The target was a response regulator transcription factor from Eubacteriales.

Target sequence: MEISESGDKIGEKLLMLLNVQQRLVRVRGQVIELTAKEFDILALLLTHPKRVFTYELIMELVWNEDYTFYSKKAVSNHMSNLRKKLKVTPDALDYIKNIVGVGYKFEAL

Starting binder sequence: ESELIRLLKQAEKIPEITIPIEGDKLPVVILNYESGEEVYAFLEELSKEELQALKEAMKKVYARMHNYSRVQRGAIQYVIDVAEKMISQ

All structures, and all judgments of whether a substitution strengthened, weakened or preserved binding, were computed rather than measured.

## Step 1: Ile19→Leu

It was the binder's Ile19→Leu variant that was assessed here, and its predicted binding was about on par with that of its parent, the starting design. In the binder's first strand, Ile19 had made a backbone hydrogen bond with target Met16 and rested against target Leu18 and Leu46. Leucine paired with target Leu18 instead and touched target Val20, Leu46 and Thr47. This hydrophobic patch apparently accommodated either isomer, and the parent was kept.

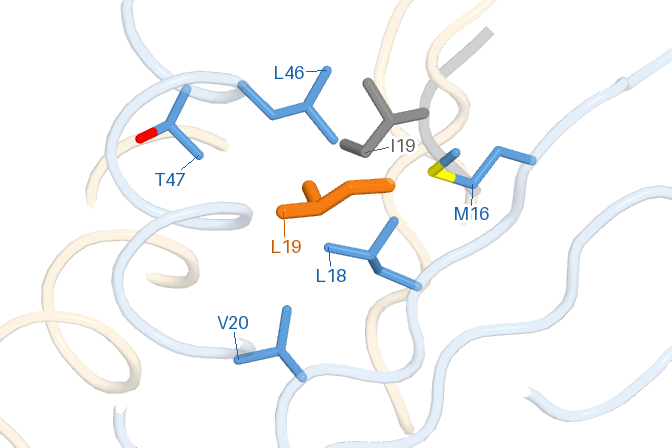
Ile19→Leu is shown with the old side chain in gray, the new one in orange, and target Met16, Leu18, Val20, Leu46 and Thr47 in blue. These views use one predicted model apiece and draw its polar contacts as dashes; the text goes by what most predictions agree on, which may be fewer bonds.

## Step 2: Ala75→Asn

All told, the Ala75→Asn variant was predicted to bind far more weakly than the parent, and it was dropped. Ala75, in the binder's third helix, had sat against target Val20. The variant could not be placed reliably on the target, but a larger, polar amide plausibly fitted poorly where a methyl group had met a hydrophobic surface.

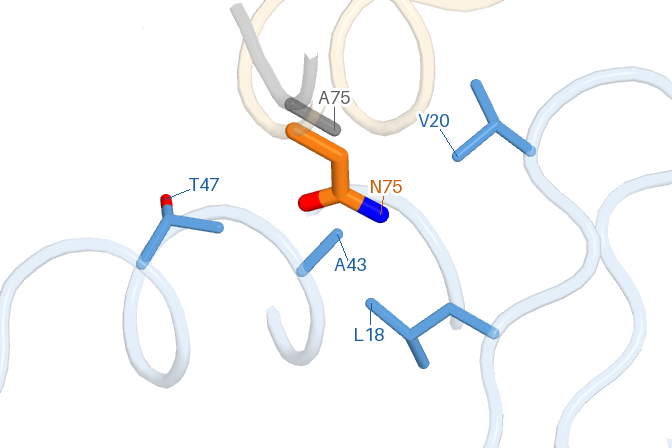
Ala75→Asn is overlaid on the parent's pose beside target Leu18, Val20, Ala43 and Thr47.

## Step 3: Gly23→Val, Tyr68→His, Tyr78→Leu

As for Gly23→Val, Tyr68→His and Tyr78→Leu, together they greatly weakened predicted affinity and were not kept. In the parent's loops, Gly23 had grazed target Leu109, while Tyr68 had lain against target Gln21 and hydrogen-bonded to it. Tyr78, in the third helix, had contacted target Thr47. No dependable complex emerged. Losing both tyrosine rings may have cost packing, but no single substitution could be blamed.

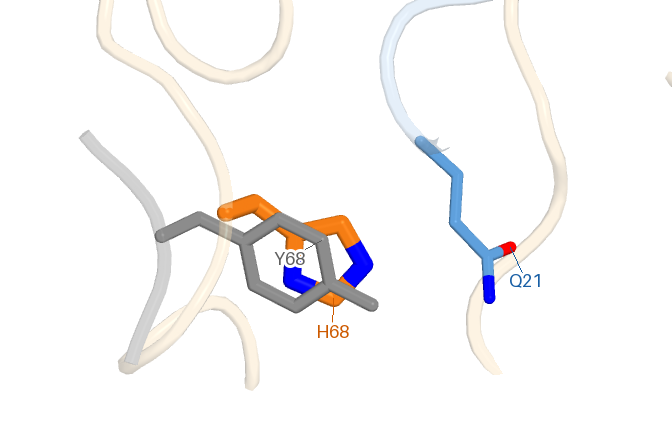
Tyr68→His is overlaid on the parent's pose beside target Gln21.

## Step 4: Glu45→Trp

What Glu45→Trp produced was much weaker modelled binding, so the parent stayed. Binder Glu45 lay in a loop with no lasting contact with the target, and the variant's position on the target was uncertain. The contacts did not explain this loss.

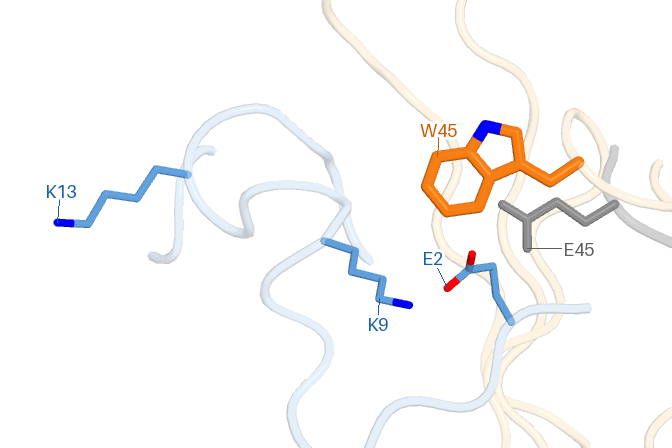
Glu45→Trp is shown with target Glu2, Lys9 and Lys13.

## Step 5: Ile19→Tyr, Glu22→Asp, Gln72→Ala

Binding was computed for Ile19→Tyr, Glu22→Asp and Gln72→Ala, which together hurt it and were set aside. Gln72, in the binder's third helix, had packed against target Val20 and Arg23, hydrogen-bonding to Arg23 and the Val20 backbone. Alanine had no side chain capable of those bonds. Tyrosine may also have crowded the site of Ile19 beside target Leu18 and Leu46, whereas loop residue Glu22 had only brushed target Leu109. Without a trustworthy model of the complex, both explanations remained inferences.

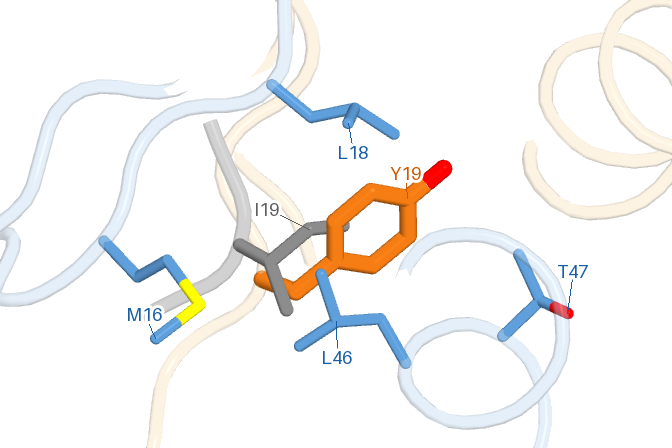
Ile19→Tyr is shown with target Met16, Leu18, Leu46 and Thr47.

## Step 6: Asp24→Glu

Predicted affinity after Asp24→Glu stood above that of the parent, and this variant became the new parent. The substitution lengthened a loop side chain while preserving its charge, yet neither residue held a steady contact with the target. Elsewhere, binder Leu4 gained packing against target Met1, while binder Glu16 and Thr18 lost theirs against target Leu17 and Leu14, respectively. These shifts gave no clear reason for the gain.

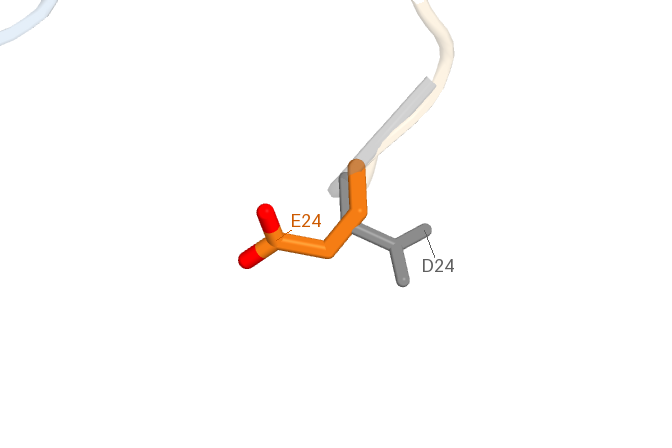
Asp24→Glu is shown with no target residue near enough to draw.

## Step 7: Glu38→Asp

It was the Glu38→Asp variant that was assessed next, and its predicted binding was far weaker than the parent's. Glu38, in the binder's third strand, had only skimmed target Ile3, and the shorter acid gave no well-defined complex. So slight a contact did not account for so large a loss. Glu38 was retained.

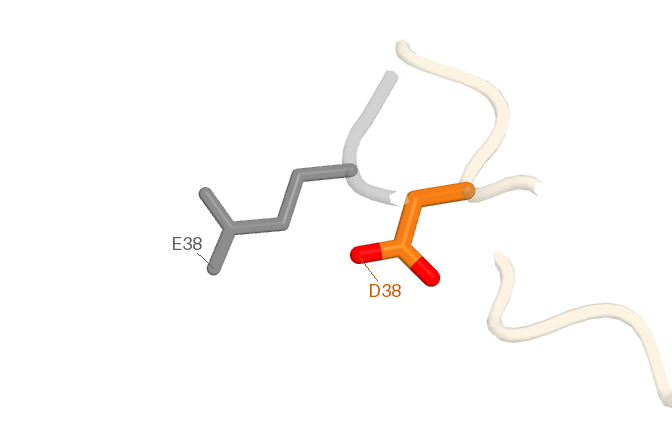
Glu38→Asp is shown with no target residue in drawing range.

## Step 8: Tyr40→Ala

All told, the Tyr40→Ala variant was expected to bind much more weakly, and it was discarded. Tyr40, also in the third strand, had shared a backbone hydrogen bond with target Glu2 and leaned on target Ile10. Alanine could in principle keep the backbone bond, so loss of the ring's packing seemed the likelier cause, although the variant's placement was too uncertain to confirm this.

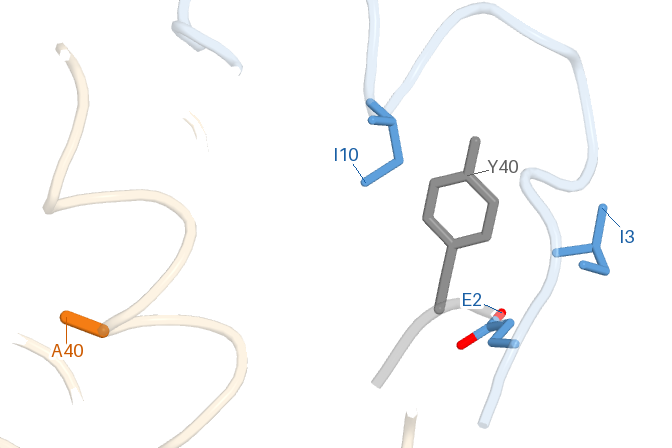
Tyr40→Ala is overlaid on the parent's pose beside target Glu2, Ile3 and Ile10.

## Step 9: Ile17→Trp, Ile19→Tyr, Ile21→Asp

Regarding Ile17→Trp, Ile19→Tyr and Ile21→Asp, the set sharply weakened predicted affinity and was not adopted. Along the parent's first strand, Ile17 had met target Val20, and Ile19 had lightly touched target Met16, Leu18, Leu46 and Thr47. Ile21 had nestled among target Leu15, Met16, Tyr95 and Phe106. No reliable binding mode was found. A charge in that hydrophobic cluster, or two bulky rings along the strand, could have disrupted the fit.

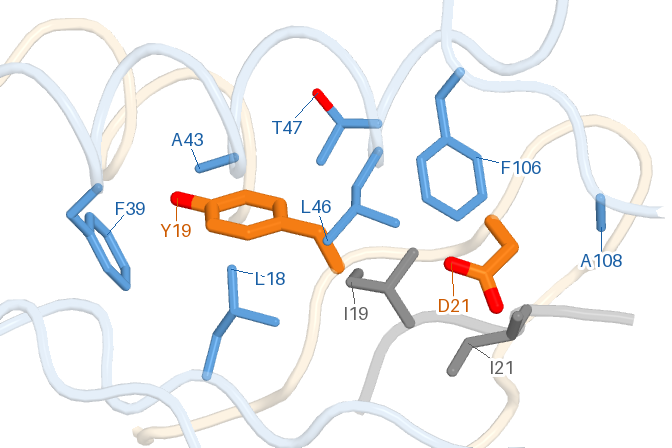
Ile21→Asp and Ile19→Tyr are overlaid on the parent's pose beside target residues including Leu18, Leu46, Thr47 and Phe106.

## Step 10: Ile21→Val, Tyr68→Ser, Ser69→Gln

What Ile21→Val, Tyr68→Ser and Ser69→Gln produced was far weaker predicted binding, leaving the parent in place. Valine trimmed the side chain that had reached target Tyr95 and Phe106, serine removed the ring lying against target Gln21, and glutamine lengthened a loop residue that had hydrogen-bonded to target Asp40. Any of these might have mattered, and the variant's own contacts could not be established.

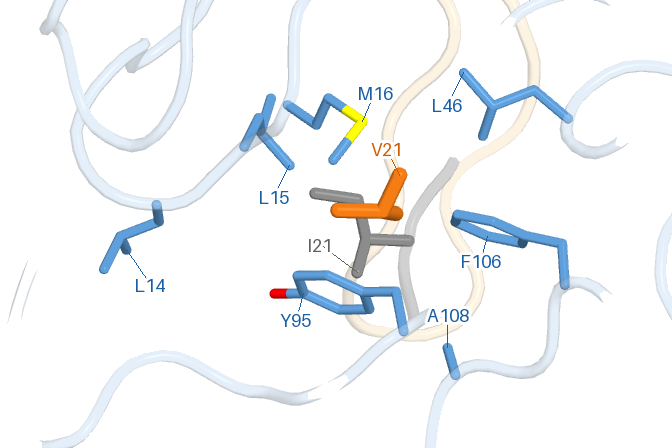
Ile21→Val is shown with target residues including Leu15, Met16, Tyr95 and Phe106.

## Step 11: Leu7→Tyr, Ile17→Val, Glu37→Thr

Binding was modelled for Leu7→Tyr, Ile17→Val and Glu37→Thr, which together helped it and were all carried forward. In the binder's first helix, Tyr7 reached target Ile3, whereas leucine had made no stable contact. Val17 exchanged the packing of isoleucine against target Val20 for hydrogen bonds from its backbone to target Gln21 and the Val20 backbone. In the third strand, Thr37 grazed target Ile3, Ser4 and Glu5, where glutamate had held no steady contact.

Binder Ile21 also gained packing with target Leu17, binder Val28 met target Ile10, and binder Glu22 bonded to the backbone of target Leu15. Binder Glu16 lost its packing on target Asn19, and binder Ser69 its bond to target Asp40. Better strand pairing and the added aromatic contact were plausible contributors, but neither was isolated.

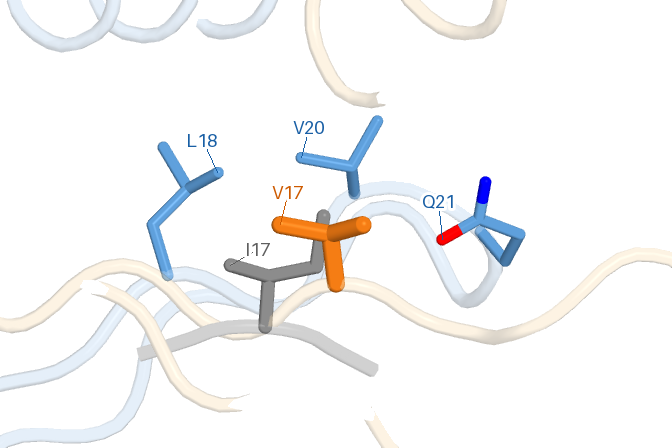
Ile17→Val is shown with target Leu18, Val20 and Gln21.

## Step 12: Glu45→Tyr

Computed affinity after Glu45→Tyr stood far below that of the new parent, which was kept. Binder Glu45 now made marginal contact with target Met1, too little to explain the drop, and the variant had no convincing placement. The result echoed that of tryptophan at this loop position.

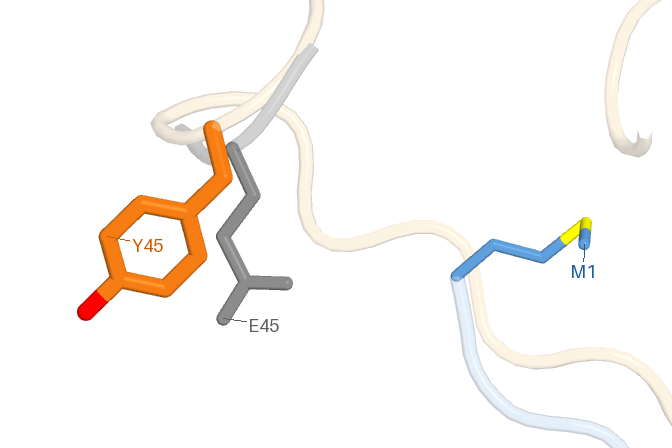
Glu45→Tyr is overlaid on the parent's pose beside target Met1.

## Step 13: Glu45→Ala

It was the Glu45→Ala variant that was assessed here, and its predicted binding was also far weaker than the parent's, so glutamate stayed. Again the complex was poorly defined. Since a small residue fared badly too, bulk alone could not explain the losses. The glutamate may have supported the binder's own loop or charge balance, a role its faint contact with target Met1 would not reveal.

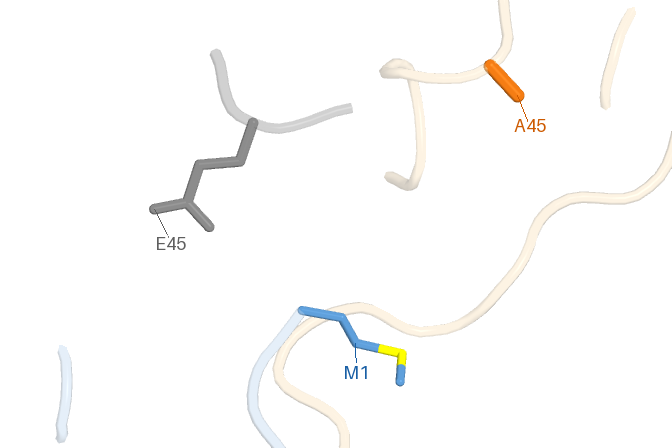
Glu45→Ala is overlaid on the parent's pose beside target Met1.

## Step 14: Glu16→Ser, Ile19→Leu, Thr37→Ser

All told, the variant with Glu16→Ser, Ile19→Leu and Thr37→Ser was predicted to bind more weakly, and it was dropped. First-strand Glu16 had hydrogen-bonded to target Asn19 and Gln22 and packed against target Gln21 and Gln22; the shorter serine kept only the Asn19 bond. Leu19 reproduced the contacts of isoleucine with target Leu18, Val20 and Leu46, while Ser37 lost the light contacts of threonine.

Among other shifts, binder Ser69 regained its bond to target Asp40, but binder Pro20 and Val28 parted from target Leu14 and Ile10, respectively. Because Leu19 had been neutral in the starting design, the serines seemed the likelier causes.

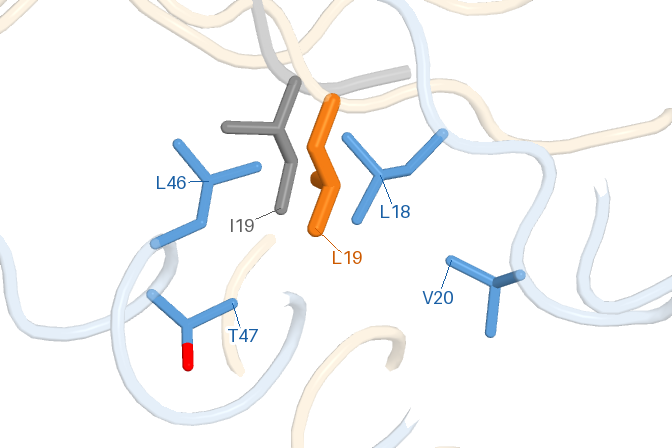
Ile19→Leu is shown with target Leu18, Val20, Leu46 and Thr47.

## Step 15: Thr18→Ile, Ile21→Pro, Thr37→Ser

As for Thr18→Ile, Ile21→Pro and Thr37→Ser, they greatly lowered predicted affinity and were not retained. In the first strand, Ile18 still touched target Leu17 but lost threonine's packing with target Ile10 and hydrogen bond to target Asn19. Pro21 lay against target Leu14 and Met16, giving up the backbone bond with Met16 and the packing with target Leu17, Tyr95 and Phe106. Ser37 again made no steady contact.

Proline lacks a backbone NH and may have unsettled the strand's end, where binder Glu22 also let go of target Leu15. New bonds from binder Ser69 to target Arg23 and Asp40 evidently did not compensate.

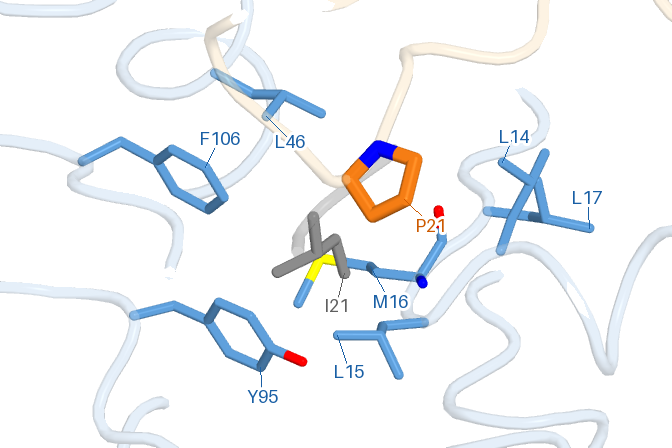
Ile21→Pro is shown with target residues including Leu14, Met16, Leu17, Tyr95 and Phe106.

## Step 16: Ile19→Val, Glu22→Asp, Thr37→Ser

What Ile19→Val, Glu22→Asp and Thr37→Ser produced was much weaker computed binding, and the parent stood. Each substitution removed one carbon. Ile19 had packed against target Val20 and Leu46, Glu22 had hydrogen-bonded to the backbone of target Leu15 and Met16, and Thr37 had skimmed target Ile3 to Glu5. The smaller side chains may have fallen short of these partners, though no dependable structure was available to check.

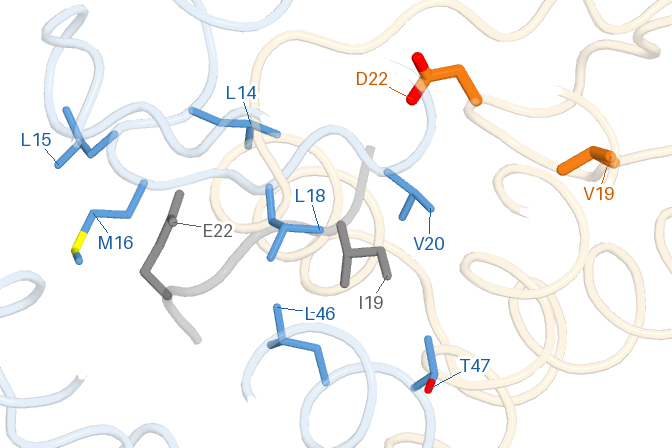
Ile19→Val and Glu22→Asp are overlaid on the parent's pose beside target residues including Leu15, Met16, Val20 and Leu46.

## Step 17: Pro20→Gly

Binding was evaluated for Pro20→Gly, which was predicted to help and was kept. Pro20, in the first strand, had rested on target Leu14, whereas glycine only brushed target Leu15, Met16 and Leu17. Binder Thr18 gained packing with target Leu18 and Asn19, and binder Ile21 traded packing on target Met16 for Leu46. Binder Ile19 lost its packing with target Val20 and Leu46. Removing the proline ring may have let the strand settle more comfortably along the target.

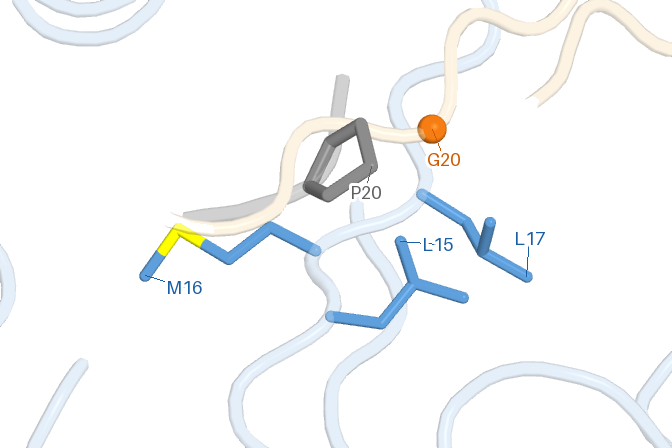
Pro20→Gly is shown with the old binder overlaid on the new pose, beside target Leu15, Met16 and Leu17.

## The resulting design

The step 17 variant was the best overall, with far stronger predicted binding than the start and a confidently modelled interface. It carried Leu7→Tyr, Ile17→Val, Pro20→Gly, Asp24→Glu and Glu37→Thr.

Final binder sequence: ESELIRYLKQAEKIPEVTIGIEGEKLPVVILNYESGTEVYAFLEELSKEELQALKEAMKKVYARMHNYSRVQRGAIQYVIDVAEKMISQ

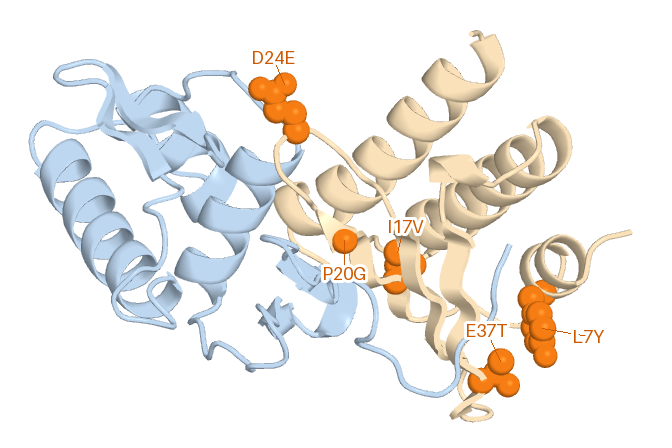
The whole final complex is shown with the target in pale blue, the binder in pale orange, and side chains that differ from the start as orange spheres.

## What the predictions favored

The predictions favored a binder strand whose Val17, Ile19 and Ile21 paired through their backbones with target Val20, Leu18 and Met16. Aliphatic side chains suited these positions, and glycine outperformed proline at position 20. Polar Glu16 and Thr18 met target Asn19. Glutamate was preferred to aspartate at binder position 24, and in the final model it formed a salt bridge with target Lys50.

The binder's third helix and preceding loop carried most of the remaining interface. Small Ala75 and hydrophobic Ile76 met target Val20, Val71 met target Ala43 and Leu44, and aromatic Tyr68 and Tyr78 met target Gln21 and Thr47. Around them, binder Ser69, Arg70 and Gln72 supplied hydrogen bonds to partners including target Arg23, Asp40 and Asn64.

Single substitutions argued against Asn75, Asp38 and Ala40 in the binder, and against replacing Glu45, even though Glu38 and Glu45 had little contact with the target. Combined substitutions argued less directly against bulky rings at positions 17 and 19, aspartate or proline at 21, and shorter side chains at 16, 22, 37, 68 and 72.